# Reading a minibinder's interface with an acyltransferase

The target is a phospholipid/glycerol acyltransferase domain-containing protein from Rhodobacterales. Its site is largely helical, with aromatic and other hydrophobic side chains alongside positively charged ones.

Target sequence: MTSTRQGHPLDGALRSRLHLPETSLFRLGLVRAALHTTDAVSQLFLGQTFFSLRAAEALLDEIGDKTGLALVEDLLSRRGGTKIIPHGLGYVPAQGAVIIASTHPTGLFEFLAHITALQRQRSDIKVVANLEAQDFLGKDNIVPVRISKKNQALSARSTHEAMQNHLKSGGALLIFGSGRVPYRTQDKLVEPAWRNGTSKISKRCDAPIVPAALDAKNSQYYYTLRKFSRYFSMRNDNIGAQIGSLRYAAELLEKLGGTYDVHYAPPKAPGTDSATLKSTAEGLVPGLYLSE

Starting minibinder, 92 residues: MSEEDRRKLIELFRLIMLHQFKKKMPGNKKLAEQFLQFLDFVLVVMGRMSDEDLREFFDDMLDFFGISDEDIEEATKDNPELREFYERYKRR

Predicted structure:
Amino acid sequence: MTSTRQGHPLDGALRSRLHLPETSLFRLGLVRAALHTTDAVSQLFLGQTFFSLRAAEALLDEIGDKTGLALVEDLLSRRGGTKIIPHGLGYVPAQGAVIIASTHPTGLFEFLAHITALQRQRSDIKVVANLEAQDFLGKDNIVPVRISKKNQALSARSTHEAMQNHLKSGGALLIFGSGRVPYRTQDKLVEPAWRNGTSKISKRCDAPIVPAALDAKNSQYYYTLRKFSRYFSMRNDNIGAQIGSLRYAAELLEKLGGTYDVHYAPPKAPGTDSATLKSTAEGLVPGLYLSE
Amino acid sequence: MSEEDRRKLIELFRLIMLHQFKKKMPGNKKLAEQFLQFLDFVLVVMGRMSDEDLREFFDDMLDFFGISDEDIEEATKDNPELREFYERYKRR
Repeated sequence: MTSTRQGHPLDGALRSRLHLPETSLFRLGLVRAALHTTDAVSQLFLGQTFFSLRAAEALLDEIGDKTGLALVEDLLSRRGGTKIIPHGLGYVPAQGAVIIASTHPTGLFEFLAHITALQRQRSDIKVVANLEAQDFLGKDNIVPVRISKKNQALSARSTHEAMQNHLKSGGALLIFGSGRVPYRTQDKLVEPAWRNGTSKISKRCDAPIVPAALDAKNSQYYYTLRKFSRYFSMRNDNIGAQIGSLRYAAELLEKLGGTYDVHYAPPKAPGTDSATLKSTAEGLVPGLYLSE
Repeated sequence: MSEEDRRKLIELFRLIMLHQFKKKMPGNKKLAEQFLQFLDFVLVVMGRMSDEDLREFFDDMLDFFGISDEDIEEATKDNPELREFYERYKRR
């Protein structure tokens, strides 16, 4: 088993999530030590690891250099097999420009669910995702965001151009509406407002929008971490979501072996507003999201 | 909650967490030092929380670590003031 990544398979993701310099081996080593220590303490007290960094990287080492659909299929075959049940897949056009605009309930698992379901309908799916995702999904399968952390305006223009080029060639895009994993209150998820970018690009490219949702949520440990991080972040939800993302790998591993429903709604006209897209997607999974 | 009750809740949290760590992790000096530094930081943050946030955080952390009433009783056996405070706290 070999990885060509700098050291360990998840080093790039850790550097991205914690804003570590790409050459800082010492700071990355401290972060890794802290995560492994937390896993050891959690295993002792709770009988399970908290971040599950060792297990996630061991699995990625076993998978090797697989990316994209091959990596997704390998992951879903583990722990007795994970079943993804699509509903309404026929609403996704087999040909022509389309945007699938989905809720983002867990952080990583919805990539597995959507890629598995949508490959039955389209062979040209590109996912709008953070740049580090190309190490896992394959460069040709993503439209990266945050290409340059220091030049966000240039990065946004580059992302928008790539989305436009793919749609105008008749391709399919998967976009997560808010770009953020929801927090939880009163035992319901609170999906952040969806960004207007999906509506704008759909209108410019004359691309219909299929609202979509995965019927899943994260563990109590994720929402506890998310709540705790808010106290350190002066209630800035962006920072809380970023800290919560350190548990995404554990959340994915804990879902392997299960059965999950992913839903697609009838297409909306190009230019449909983000609020309508959000409410339609949330309506596909009744009882999961806080009303209003 | 009174300022005195806030201090007692934070002191109770500290006592519980130290007791539980000593029961679970004897002999690992490096991990103990890291835990103590983390705990000190958490206690500072608790001091800045609203009453509602502090109560929610306390309850969530007990649940997260699987800490029972029995564990708290053991942790407070030599501190009757905090034991009496906890009995009032759990009845609210």

Nothing here is measured in a lab: structures and outcomes alike are computed predictions. Every substitution is in the binder, and each candidate is built on, and compared with, the best design so far.

## Asparagine in place of Asp63

Q: Could you tell me whether asparagine in place of Asp63 improves affinity?

A: Yes, predicted affinity improves, and Asn63 is kept. Neither residue at this helix 3 position holds a target contact, so direct contacts do not explain why removing the charge helps. Elsewhere, binder Val45, Met49 and Phe64 now meet target Tyr231, Phe228 and Thr224 respectively, while Phe64 leaves target Leu46.

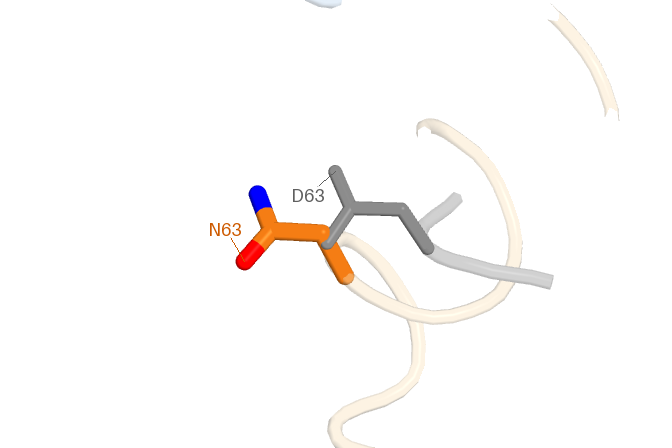
Asparagine in place of Asp63, with the old side chain gray and the new one orange; target residues, otherwise blue, are too distant to appear. Here and below, any dashes link polar atoms that lie close in one sampled model; the text counts only contacts that most of the models share.

## Aspartate in place of Phe41

Q: Is the candidate with aspartate in place of Phe41 a stronger binder than the best design so far?

A: No, it is predicted to be far weaker. Phe41, on helix 2, rests against target Phe228 and Phe232, and with aspartate the binder cannot be placed reliably. A small, charged group probably suits this aromatic patch poorly.

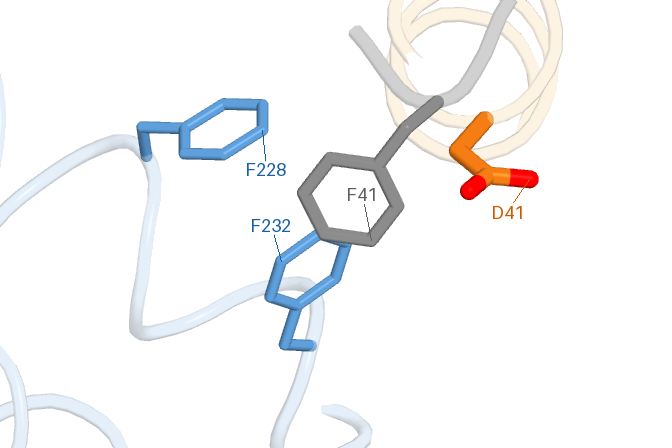
Aspartate in place of Phe41, with target Phe228 and Phe232.

## Isoleucine in place of Lys24, methionine in place of Ser50

Q: Is isoleucine in place of Lys24, with methionine in place of Ser50, a gain, a loss or neutral?

A: A large predicted loss. Lys24 on helix 1 lies against target Phe45, and the loop residue Ser50 hydrogen-bonds through its backbone to target Tyr231. The candidate yields no trustworthy arrangement, so neither substitution can be singled out.

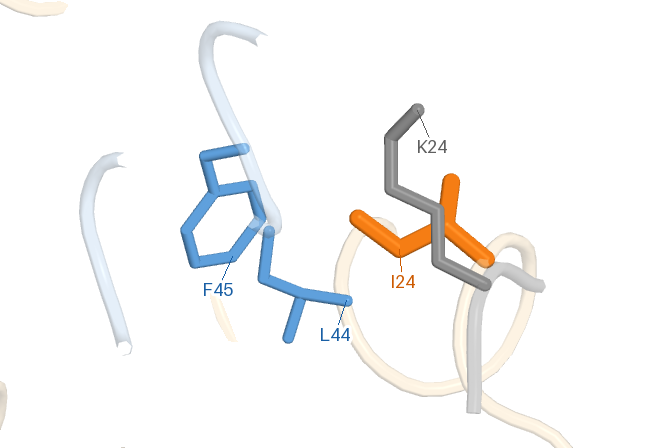
Isoleucine in place of Lys24, with target Leu44 and Phe45.

## Isoleucine in place of Val42, valine in place of Phe57

Q: What happens when the binder carries isoleucine in place of Val42 and valine in place of Phe57?

A: Binding is expected to deteriorate. On helix 2, Ile42 touches target Phe228 as valine does. On helix 3, Val57 keeps target Phe228 but trades Thr224 for Lys227, and binder Phe41 loses touch with Phe228. Shrinking residue 57 may loosen this cluster, though its effect is not isolated.

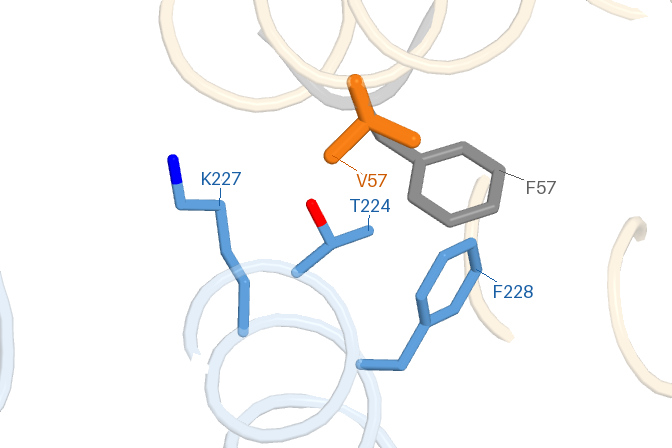
Valine in place of Phe57, with target Thr224, Lys227 and Phe228.

## Leucine in place of Gln34, methionine in place of Phe64

Q: Does leucine in place of Gln34, with methionine in place of Phe64, enhance binding?

A: Yes, predicted binding is greatly enhanced, and both carry forward. Leu34 on helix 2 gives up glutamine's contact with target Thr37, while Met64 on helix 3 retains phenylalanine's partners, target Gln220, Tyr221 and Thr224. Elsewhere, binder Arg48 reaches target Met234, Asp60 forms a salt bridge with target Arg184, and Asn63 hydrogen-bonds to target Gln220. Flexible methionine may let the helix settle better, but this pair alone cannot assign the credit.

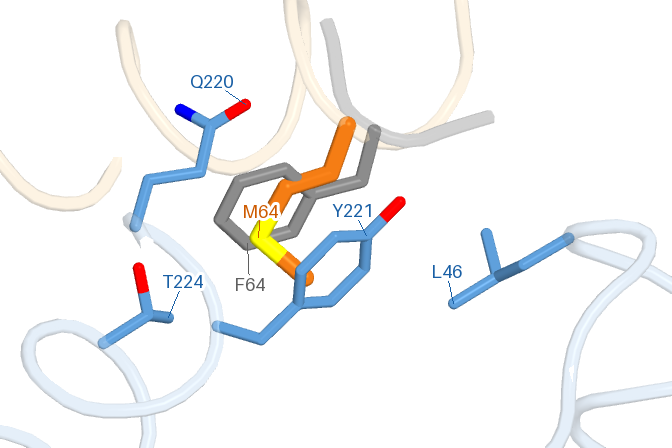
Methionine in place of Phe64, with target Leu46, Gln220, Tyr221 and Thr224.

## Tyrosine in place of Phe41, glutamine in place of Asn63

Q: Consider tyrosine in place of Phe41 and glutamine in place of Asn63. Do they raise, lower or preserve binding?

A: They lower predicted binding. Gln63 keeps asparagine's hydrogen bond to target Gln220, and binder Asp60 adds contacts with target Gln220 and Thr224. Tyr41, however, holds target Phe232 and loses Phe228. Its hydroxyl may be unwelcome among nonpolar rings, although the longer glutamine could also contribute.

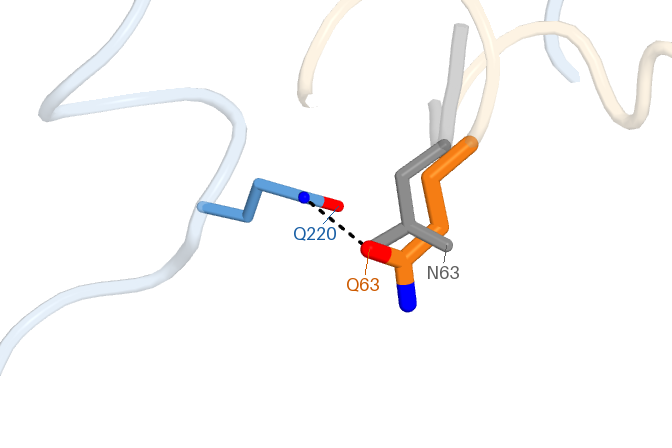
Glutamine in place of Asn63, with target Gln220.

## Valine in place of Arg48

Q: Would you say that valine in place of Arg48 improves affinity?

A: No, computed affinity drops sharply. From helix 2, Arg48 hydrogen-bonds to the backbone of target Tyr231 and Phe232, lies along Tyr231 and Met234, and bonds through its own backbone to target Arg235. Valine retains only the packing against Tyr231, probably because it lacks arginine's reach and side-chain hydrogen-bond donors.

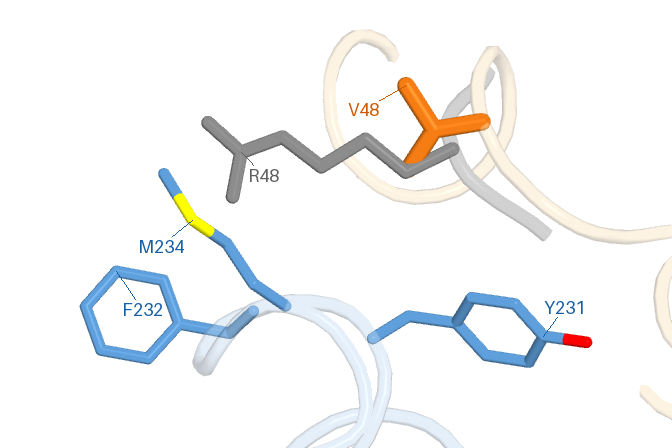
Valine in place of Arg48, with target Tyr231, Phe232 and Met234.

## Tyrosine in place of Met25, aspartate in place of Glu56

Q: Does tyrosine in place of Met25, with aspartate in place of Glu56, make a stronger binder?

A: No, a weaker one is predicted. The loop residue Met25 touches target Phe45, whereas Tyr25 meets target Leu44 and hydrogen-bonds to its backbone. Binder Phe35 gains contact with target Phe45 as Lys24 loses it. On helix 3, the shorter Asp56 preserves the salt bridge to target Lys227 but misses glutamate's hydrogen bond to the Gln186 backbone. Either substitution could be responsible.

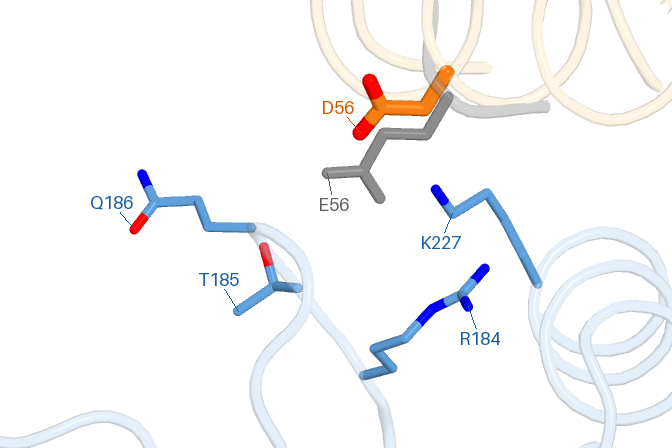
Aspartate in place of Glu56, with target Arg184, Thr185, Gln186 and Lys227.

## Tyrosine in place of Phe41, glutamine in place of Glu56

Q: How would you label tyrosine in place of Phe41 with glutamine in place of Glu56: gain, loss or neutral?

A: A large computed loss. No dependable complex emerges, leaving only the old contacts as clues. Tyrosine adds a hydroxyl to the ring that meets target Phe228 and Phe232, and glutamine removes the charge that pairs with target Lys227. Both may cost something.

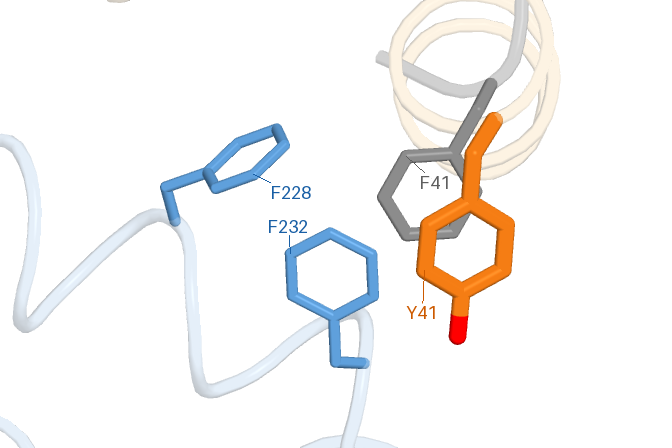
Tyrosine in place of Phe41, with target Phe228 and Phe232.

## Leucine in place of Phe57, phenylalanine in place of Met64

Q: What becomes of binding with leucine in place of Phe57 and phenylalanine in place of Met64?

A: It is expected to deteriorate badly. Phe57 covers target Thr224 and Phe228, and Met64 covers target Gln220, Tyr221 and Thr224; after the change, the binder's placement is uncertain. Both replacements are hydrophobic, which suggests that shape matters along this face of helix 3.

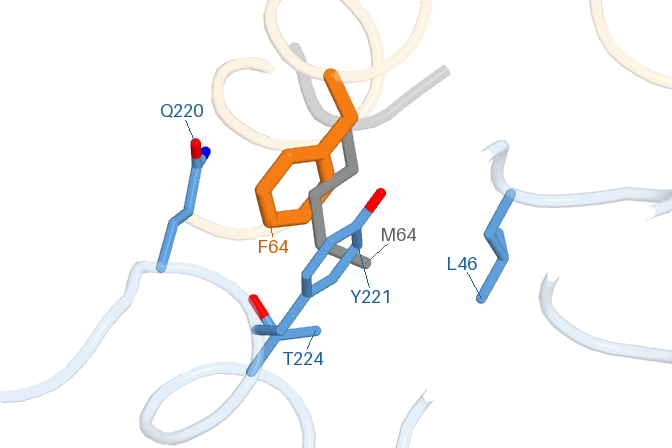
Phenylalanine in place of Met64, with target Leu46, Gln220, Tyr221 and Thr224.

## Asparagine in place of Gln20, proline in place of Ser50

Q: Does asparagine in place of Gln20, with proline in place of Ser50, enhance binding?

A: Yes, modelled binding is enhanced, and both are kept. Position 20 on helix 1 has no lasting target contact before or after. Pro50 exchanges serine's backbone hydrogen bond to target Tyr231 for packing against that residue. Binder Phe57 gains target Lys227, while Met49 loses target Phe228 and Asp53 loses a salt bridge to target Arg230. Proline may usefully stiffen the loop, but it is not tested alone.

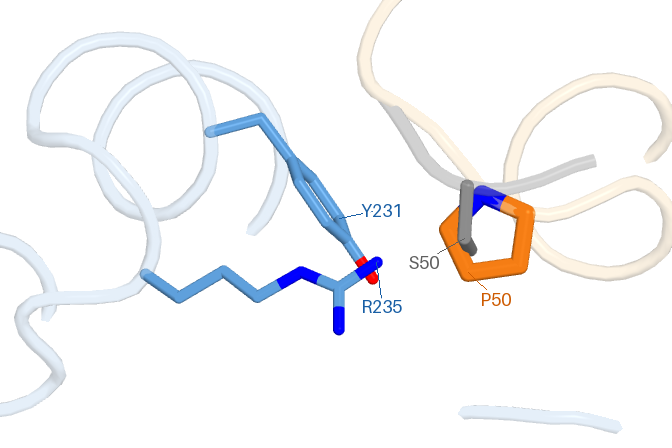
Proline in place of Ser50, with target Tyr231 and Arg235.

## Phenylalanine in place of Met64

Q: Consider phenylalanine in place of Met64 by itself. Does it raise, lower or preserve binding?

A: It lowers predicted binding greatly. Met64 at this point touches target Leu46, Gln220, Tyr221 and Thr224, of which the ring keeps only Leu46 and Tyr221. Binder Lys24 and Phe65 also leave target Phe45, and Asp53 loses its backbone hydrogen bond to target Lys227. This reversal isolates methionine's value: its flexible chain probably follows a surface that a rigid ring cannot.

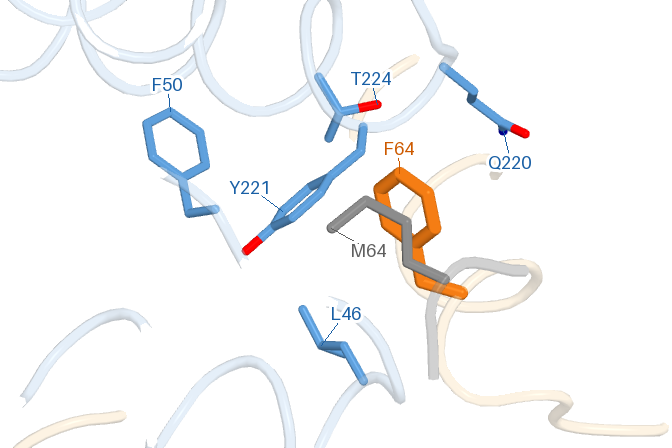
Phenylalanine in place of Met64, with target Leu46, Phe50, Gln220, Tyr221 and Thr224.

## Phenylalanine in place of Met49, tyrosine in place of Asp53

Q: Can you tell me whether phenylalanine in place of Met49, with tyrosine in place of Asp53, improves affinity?

A: No, predicted affinity drops steeply. The loop residue Met49 sits against target Lys227 and Tyr231. Asp53 on helix 3 forms a salt bridge with that lysine and hydrogen-bonds to target Thr185 and Tyr231. The candidate finds no convincing fit, perhaps through crowding, loss of the charge, or both.

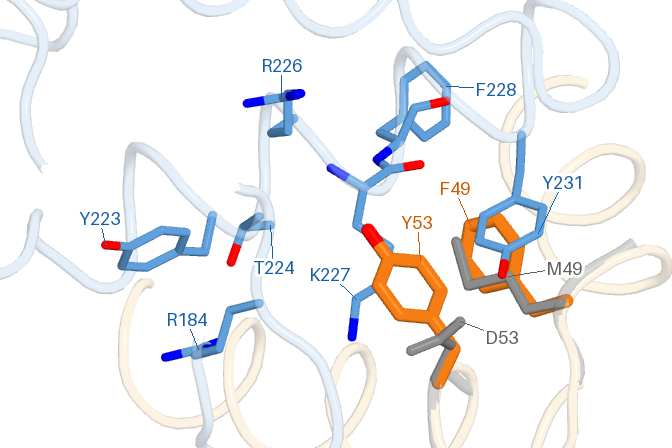
Tyrosine in place of Asp53 and phenylalanine in place of Met49, laid onto the earlier design's pose, with target residues including Lys227, Phe228 and Tyr231.

## Arginine in place of Phe41, asparagine in place of Val45

Q: Is the binder stronger with arginine in place of Phe41 and asparagine in place of Val45?

A: No, it is modelled as far weaker. On helix 2, Asn45 keeps valine's contacts with target Phe228, Tyr231 and Phe232, adding hydrogen bonds to the backbone of both phenylalanines. Arg41, however, loses both rings and finds no stable partner. Along helix 3, binder Asp60 gains contacts while Asp53, Phe57 and Met64 lose some. The new polar bonds apparently cannot repay the lost hydrophobic cover.

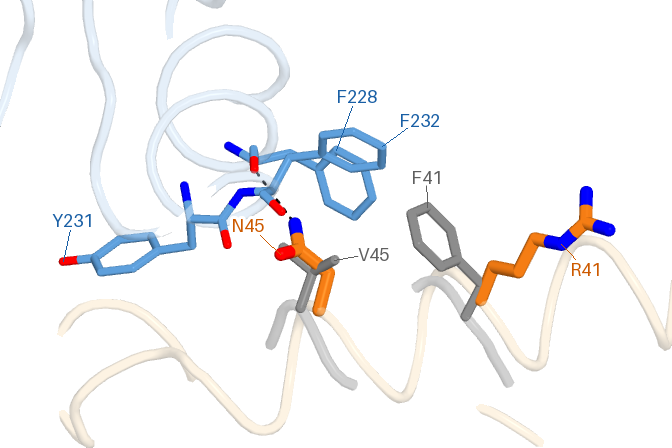
Asparagine in place of Val45 and arginine in place of Phe41, with target Phe228, Tyr231 and Phe232.

## What this target wants from a binder

The best design overall carries Asn20, Leu34, Pro50, Asn63 and Met64. It is predicted to bind far better than the start, with a confidently modelled interface.

Final sequence: MSEEDRRKLIELFRLIMLHNFKKKMPGNKKLAELFLQFLDFVLVVMGRMPDEDLREFFDDMLNMFGISDEDIEEATKDNPELREFYERYKRR

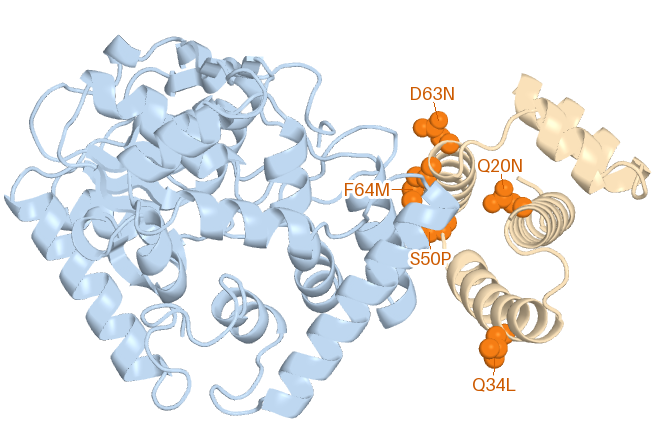
The whole final complex, with the target pale blue, the binder pale orange and the side chains that differ from the start as orange spheres.

The predictions favor a hydrophobic center, with binder Phe41, Val42, Val45 and Phe57 around target Phe228, Phe41 and Val45 also on target Phe232, and Met49 and Pro50 against target Tyr231. At binder position 64, beside target Gln220, Tyr221 and Thr224, they clearly prefer flexible methionine to phenylalanine.

Around that center, they favor a long hydrogen-bond donor, Arg48, reaching the target backbone, and neutral asparagine over aspartate at binder position 63. They also favor keeping the binder's acids: Asp53 and Glu56 by target Lys227, and Asp60, never itself varied, by target Arg184.

They argue against charge at position 41 and a short side chain at 48. On the less direct evidence of paired substitutions, they also discourage tyrosine at 41, smaller residues at 57, shortening or neutralizing Glu56, and aromatic rings at 49 and 53 together.